Client: Which surface of my target, a DUF397 domain-containing protein from Amycolatopsis, does this nanobody cover?

Target: MTTSPPRFADHEFRKAARSEPKQNCVRVARRDGWVEVRDDKLQGRPEYATRALRLTEADFDDYQMAVREGRQQVGHSLETVRRDSDGMYVFRHRDVPSIELEFTFDEVNAFLDGVVKGEFDLSAYAAA

Starting nanobody: EVQLVESGGGLVQAGGSLRLSCVASGINIEDRRMAWYRQPPGNERDWVATIFNDYTGYADSVKGRFTVSRDNAKNTLYLQMNSLEPEDTATYYCWDFFDNIWGQGTLVTVSS

The predicted pose of the binder on its target:
Amino acid sequence: MTTSPPRFADHEFRKAARSEPKQNCVRVARRDGWVEVRDDKLQGRPEYATRALRLTEADFDDYQMAVREGRQQVGHSLETVRRDSDGMYVFRHRDVPSIELEFTFDEVNAFLDGVVKGEFDLSAYAAA
Amino acid sequence: EVQLVESGGGLVQAGGSLRLSCVASGINIEDRRMAWYRQPPGNERDWVATIFNDYTGYADSVKGRFTVSRDNAKNTLYLQMNSLEPEDTATYYCWDFFDNIWGQGTLVTVSS
């Protein structure tokens, strides 16, 4: 594992199979002990790469286990919080809360479906 | 407004069975990540079971004895509890991950 995140190429980002090909979605790349999470809605804007969440693979896999076990997604490095004012879901890194990604119910639903199906497990990236 | 209402709790002897229901309103349960939790007397709330799309997951302590399911036409989540043990005594709650909404709970007491 490197001590800093690699630069991920666009083709390294995967989305859940449940997402339609042209639907905006949560994008996840992982390699060399690091994970980066991006928001498709920001493609073509400077924020696509700068408003990205970065965490270790161990922390991401802890989040994924919590999803599969039905636990709330608080207290992990990656947090998912519903915003009551508009019903959007905010993804953020607990230790870097100034960077927030905002997703709809449908985007989160598709992402979580991919999580429970193992689509973001390390083995899924090795097979690609 | 999202509401979850549990029912079906009661007093049952060890080895018995109960089916809990959680009726949802304000959401379509089919699209939701739903879970059952339980809070034993004097203890913290523990995860019991999760259902989301085709996925189901269970705590080790209930695996093989409890089954989570849903009836989309009735917008209702179920927990079938078989081979009940006194250690299953708790208030049982249903939970909707997407809205972070809990029901009021239904008490299950398993006597020895």

Consultant: It covers two helical stretches of the target, V67 to E69 and F105 to V116, the loop from G70 to Q73, and strand residues R82 and Y89. Numbering is sequential along each chain, with no antibody scheme. All structures and outcomes here are computed, with a model's score standing in for measurement. Each variant is built on the best design so far, the template, and compared with it.

Client: What do R33→Y, T50→G and F52→Q do together?

Consultant: The variant ranks lower. In the template, R33 hydrogen-bonds to the backbone of target V67 and R71, T50 touches target G70, and F52 rests on target N109, L112 and V116. The variant cannot be placed reliably, and no single substitution takes the blame.

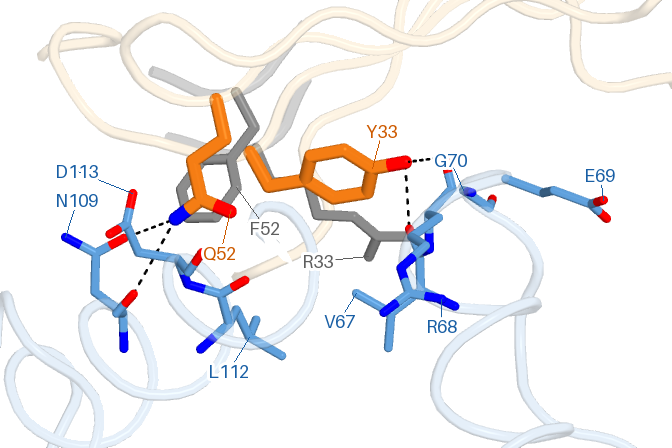
R33→Y and F52→Q, with old side chains gray, new ones orange, and target residues including V67, G70 and L112 blue. Only one of the repeated predictions is pictured each time, with dashes for its possible hydrogen bonds; the text follows the consensus of the predictions, so the two can differ.

Client: And Y55→W, in CDR2?

Consultant: It is inferior by the score. Y55 lies against target R68 and V116 and hydrogen-bonds to the R68 backbone. Losing that bond might matter, but the new pose is too uncertain to tell.

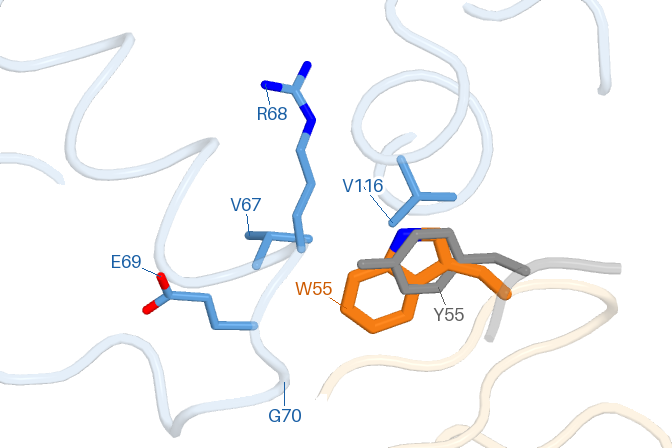
Y55→W beside target R68 and V116.

Client: What about N53→H in the same loop?

Consultant: This ranks higher and becomes the template. N53 only hydrogen-bonds to target D113. Histidine keeps that bond, adds one to target N109, and leans on target R18 and D113, suggesting that a modestly sized ring with polar atoms suits this patch.

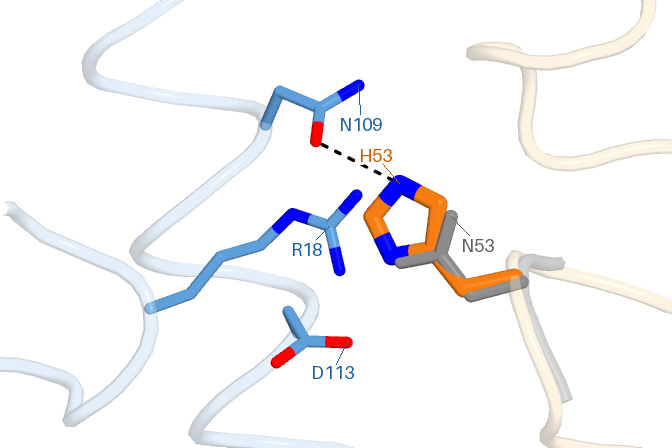
N53→H with target R18, N109 and D113.

Client: How does Y55→K with F98→M and D99→N fare?

Consultant: It ranks far lower, with no dependable pose. Besides the tyrosine, it gives up two CDR3 features: the F98 ring against target Y89, F105, V108 and L112, and the D99 salt bridge to target R82. Any of these losses could contribute.

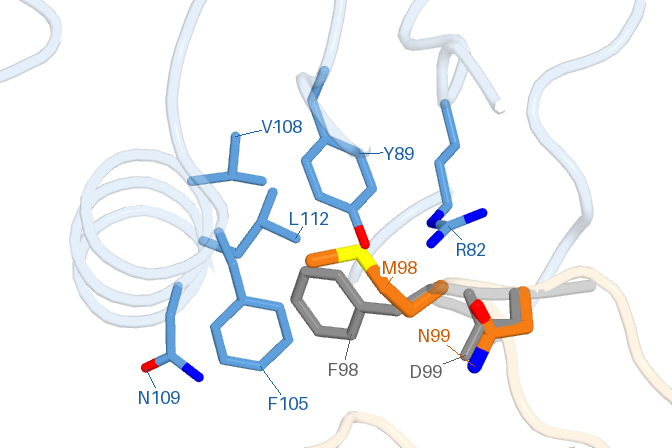
F98→M and D99→N, overlaid on the earlier design's pose, near target R82, Y89 and F105.

Client: And R32→P with F97→E?

Consultant: By the score, far inferior. Template R32 touches target F105, and F97 meets target Q73 and L112. Proline may distort CDR1, and a carboxylate may sit badly beside leucine, but without a trustworthy pose both remain guesses.

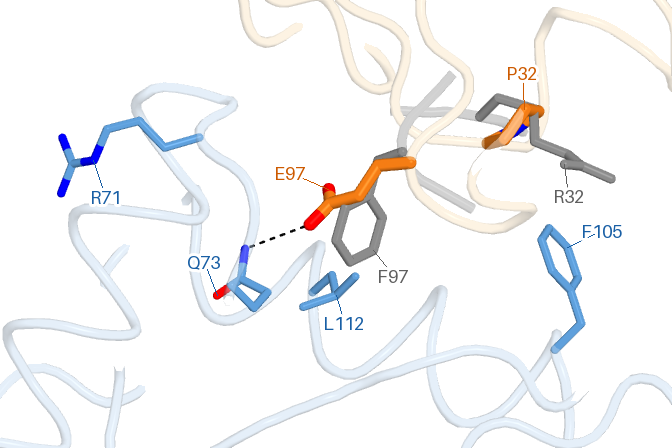
R32→P and F97→E near target Q73, F105 and L112.

Client: Suppose R33→L is paired with Y55→W.

Consultant: The pair ranks far higher, and both carry forward. L33 rests on target V67, giving up arginine's hydrogen bonds to the target backbone. W55 still lies against target R68 and V116, but its backbone hydrogen bond goes to V116 instead of R68. Binder D54 gains a salt bridge to target K117, though it nears the like-charged target D113. Since Y55→W alone ranks lower earlier, its value seems to depend on context, perhaps L33 or H53.

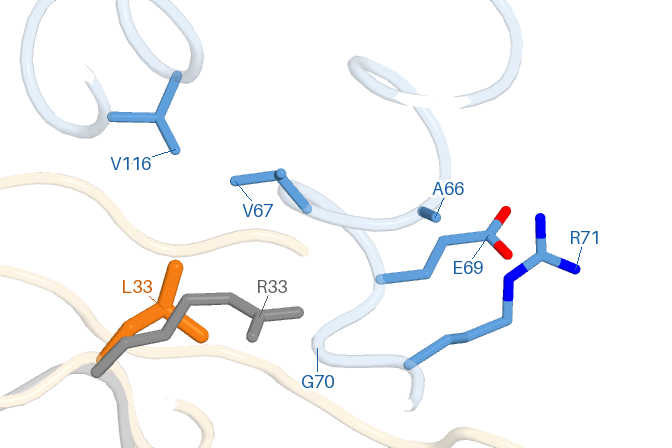
R33→L beside target A66, V67 and G70.

Client: What comes of R32→L with H53→V?

Consultant: That variant is far inferior by the score, and its placement is unclear. Valine cannot reproduce the hydrogen bonds from H53 to target R18, N109 and D113, a plausible cost, though the change beside target F105 may also count.

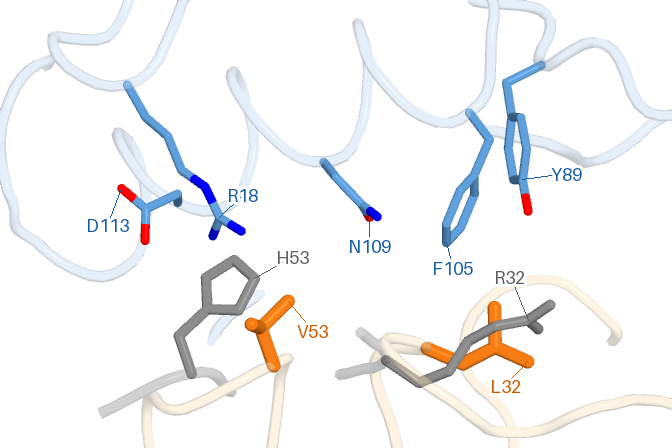
H53→V and R32→L with target R18, F105, N109 and D113.

Client: And W55→R?

Consultant: It ranks lower. Arginine reaches target V116 and K117 but loses the contact with target R68 and the backbone hydrogen bond, and binder D54 loses its salt bridge. A positive charge probably fits poorly between two basic target residues.

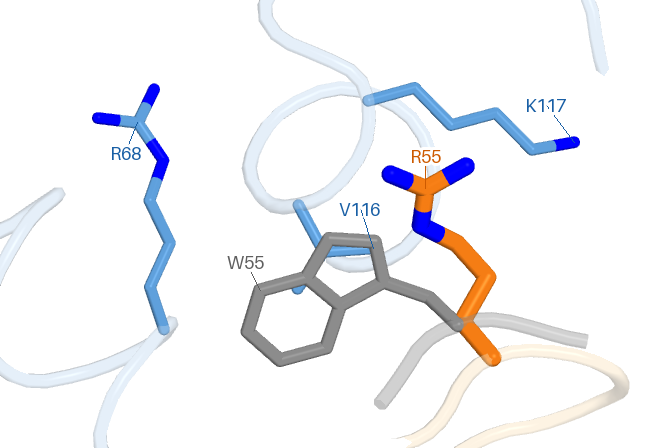
W55→R among target R68, V116 and K117.

Client: How about D54→N with F98→V?

Consultant: This is inferior by the score. N54 has no lasting contact to replace the salt bridge to target K117. V98 keeps only target Y89, apparently too short to reach the helix that phenylalanine touches. The two effects cannot be separated.

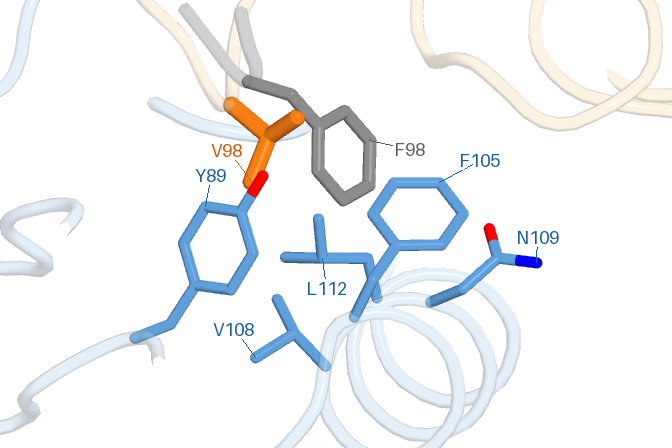
F98→V facing target Y89, F105, V108 and L112.

Client: What does L33→F do?

Consultant: It ranks lower. The ring keeps target V67 and adds V116, but binder F97 loses target V67 and binder W95 loses target R71. The extra bulk may displace its neighbours.

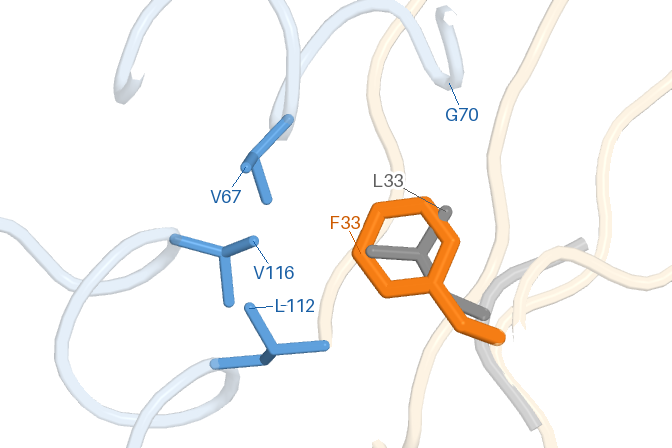
L33→F near target V67 and V116.

Client: And H53→N, W55→F and F97→N together?

Consultant: They rank far lower. N53 retains only the bond to target D113. F55 still covers target R68 and V116 but has no donor for the backbone bond. N97 merely grazes the target, where phenylalanine sits against its V67, Q73 and L112. The losses may add up.

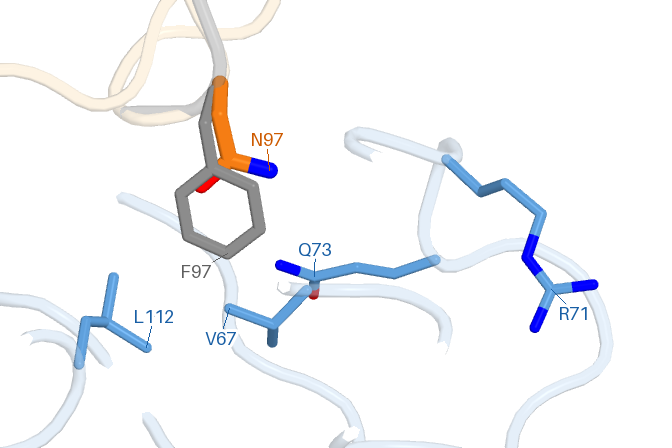
F97→N with target V67, R71, Q73 and L112.

Client: What happens with W55→E?

Consultant: By the score it is far inferior. Like arginine, glutamate touches target V116 and K117 while losing target R68 and the backbone bond, and the binder's D54 salt bridge disappears. With both charges ranking lower, a broad ring seems more useful here than electrostatics.

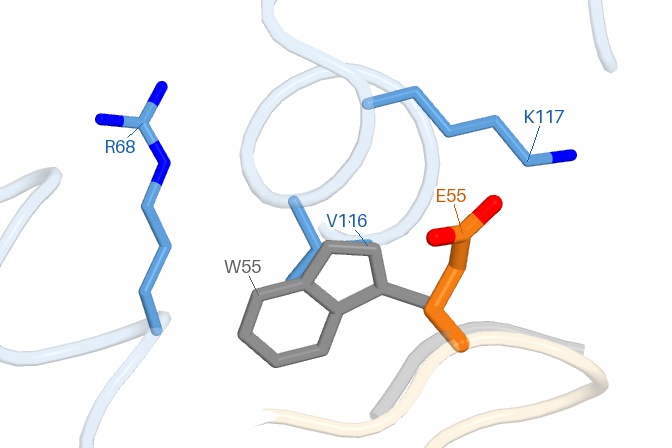
W55→E among target R68, V116 and K117.

Client: How do T50→M, F97→L and F98→W fare?

Consultant: The combination ranks far lower. M50 lies along target R68 to G70 but lacks threonine's hydrogen bonds to that backbone, and L97 only brushes target Q73 and L112. W98 keeps most of phenylalanine's contacts, so the other two look likelier causes, though neither is isolated.

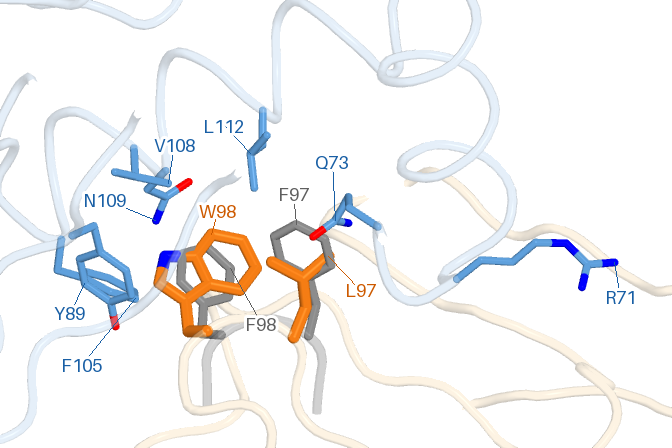
F98→W and F97→L near target Q73, Y89, F105 and L112.

Client: What does H53→W do?

Consultant: It ranks lower. Tryptophan lies against target R18, N109 and D113, but of histidine's hydrogen bonds to them it keeps only the one to N109. Binder R32 also loses target F105, and binder D54 its salt bridge to target K117, so the bulkier double ring may push nearby residues out of place.

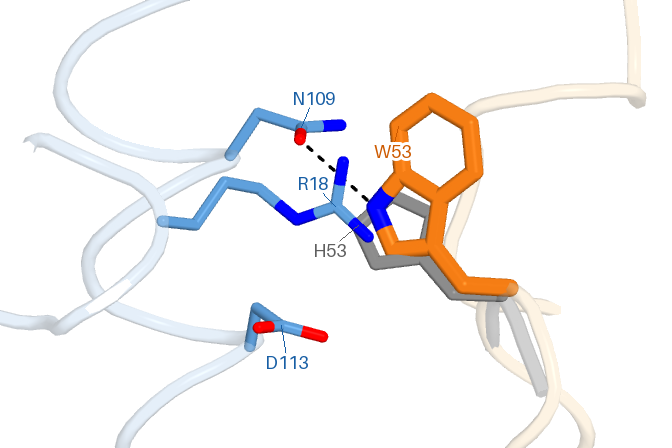
H53→W with target R18, N109 and D113.

Client: And R32→Y, in CDR1?

Consultant: It is superior by the score and joins the template. Both side chains touch target F105, but an aromatic ring may be the better partner. Elsewhere, binder W55 gains target K117 and binder W95 bonds to the target G70 backbone, while binder F98 loses target V108 and N109.

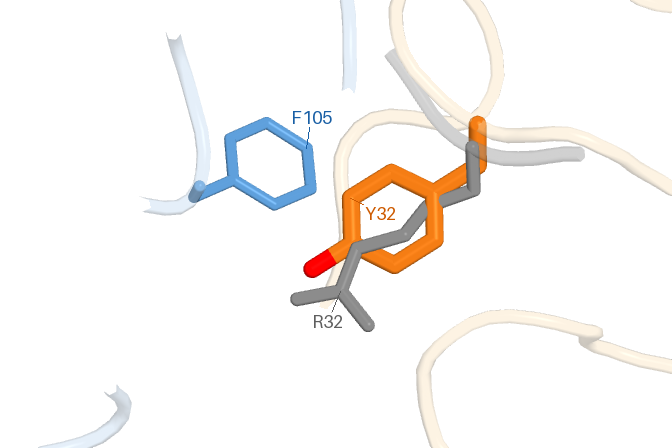
R32→Y beside target F105.

Client: What about L33→I?

Consultant: That ranks far lower. In this template L33 only skims target V67 and G70, whereas isoleucine meets target L112, and binder W95 and F97 lose a bond and a contact, respectively, with target G70. Branching near the backbone may shift the fit, though the contacts hardly explain so large a drop.

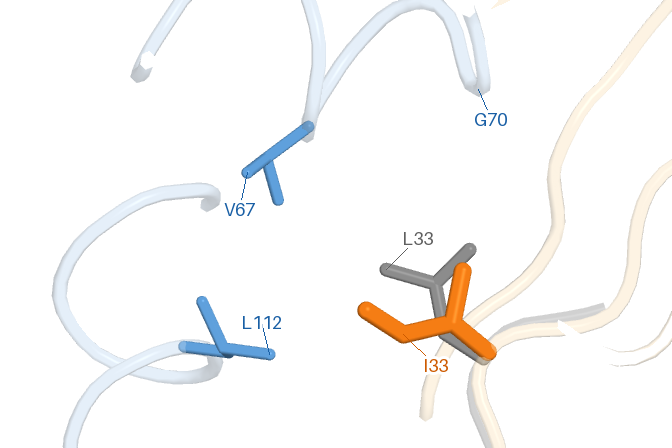
L33→I with target V67, G70 and L112.

Client: And F52→N?

Consultant: It is far inferior by the score. F52 spreads over target N109, L112, D113 and V116. A small polar amide presumably cannot cover that helix face, but no reliable pose confirms this.

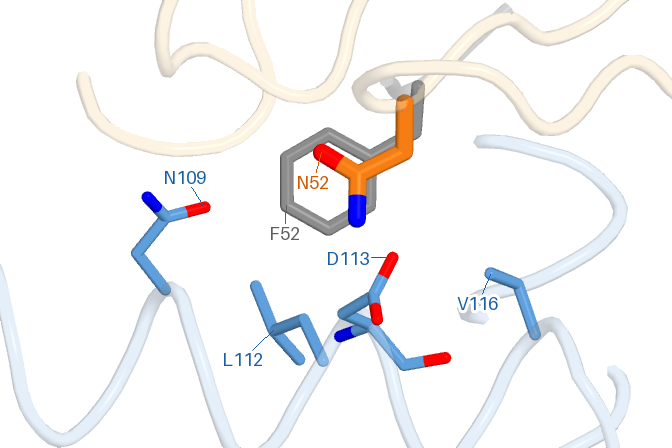
F52→N facing target N109, L112, D113 and V116.

Client: How does T50→A do?

Consultant: The variant ranks far lower. T50 touches target R68 and hydrogen-bonds to its backbone, while alanine makes no persistent contact. The hydroxyl probably matters, consistent with the glycine and methionine variants, which also lack it.

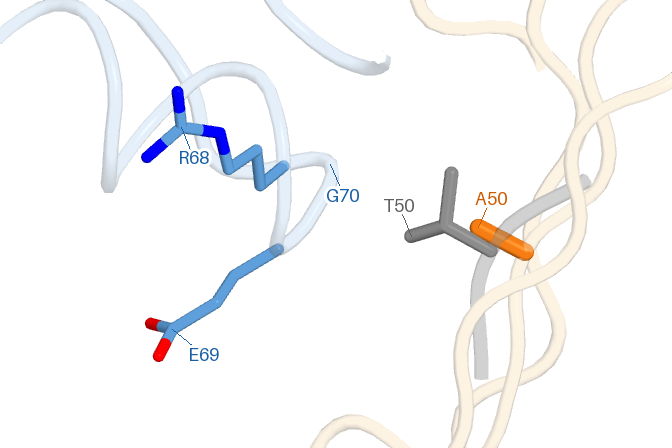
T50→A beside target R68, E69 and G70.

Client: What of H53→Y, F98→W and N100→G?

Consultant: Together they rank higher and are kept. Y53 lies on target R18, N109 and D113, keeping the hydrogen bond to N109 but not D113. W98 leaves target F105 and gains V108 and strand residues T80, V81 and R82. G100 gives up asparagine's bond to target Q72. Wider aromatic coverage may outweigh that loss, but no substitution earns the credit alone.

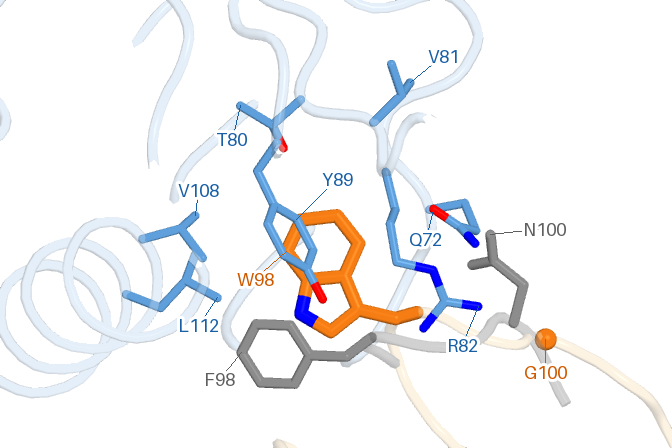
F98→W and N100→G with target Q72, T80, V81, R82 and Y89.

Client: Which design is best overall?

Consultant: That one, which ranks far higher than the start and has a confidently predicted interface. It carries R32→Y, R33→L, N53→Y, Y55→W, F98→W and N100→G.

Final nanobody: EVQLVESGGGLVQAGGSLRLSCVASGINIEDYLMAWYRQPPGNERDWVATIFYDWTGYADSVKGRFTVSRDNAKNTLYLQMNSLEPEDTATYYCWDFWDGIWGQGTLVTVSS

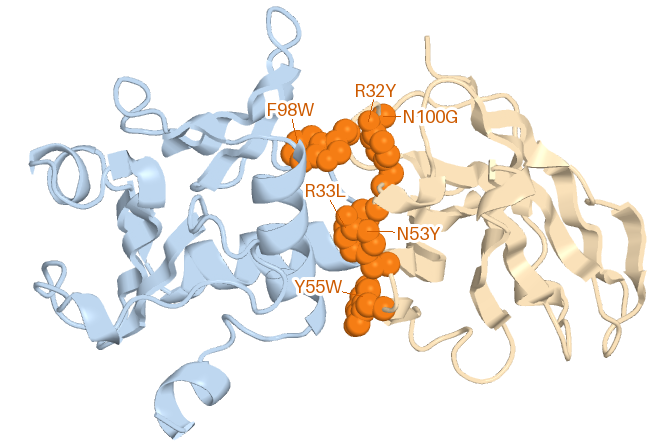
The final complex, with the target pale blue, the binder pale orange, and side chains that differ from the start as orange spheres.

Client: So what does this target want from a binder?

Consultant: The predictions favor aromatic side chains across its helices and strands: binder F52 on the helix around target L112, F97 between target V67, Q73 and L112, a large ring at 98 against target Y89, and tyrosine at 32 on target F105. Binder position 53 does best with a single hydrogen-bonding ring, histidine or tyrosine, toward target N109. They also favor threonine at 50 and, alongside leucine at 33, tryptophan at 55, both bonding to the target backbone. Binder D54 and D99 form salt bridges to target K117 and R82, though neither is changed alone.

The predictions disfavor a charge at binder position 55, isoleucine or phenylalanine at 33, a polar amide at 52, tryptophan at 53, and losing the hydroxyl at 50. Removing the ring at 97 or 98 also looks costly, although that evidence comes only from combined substitutions.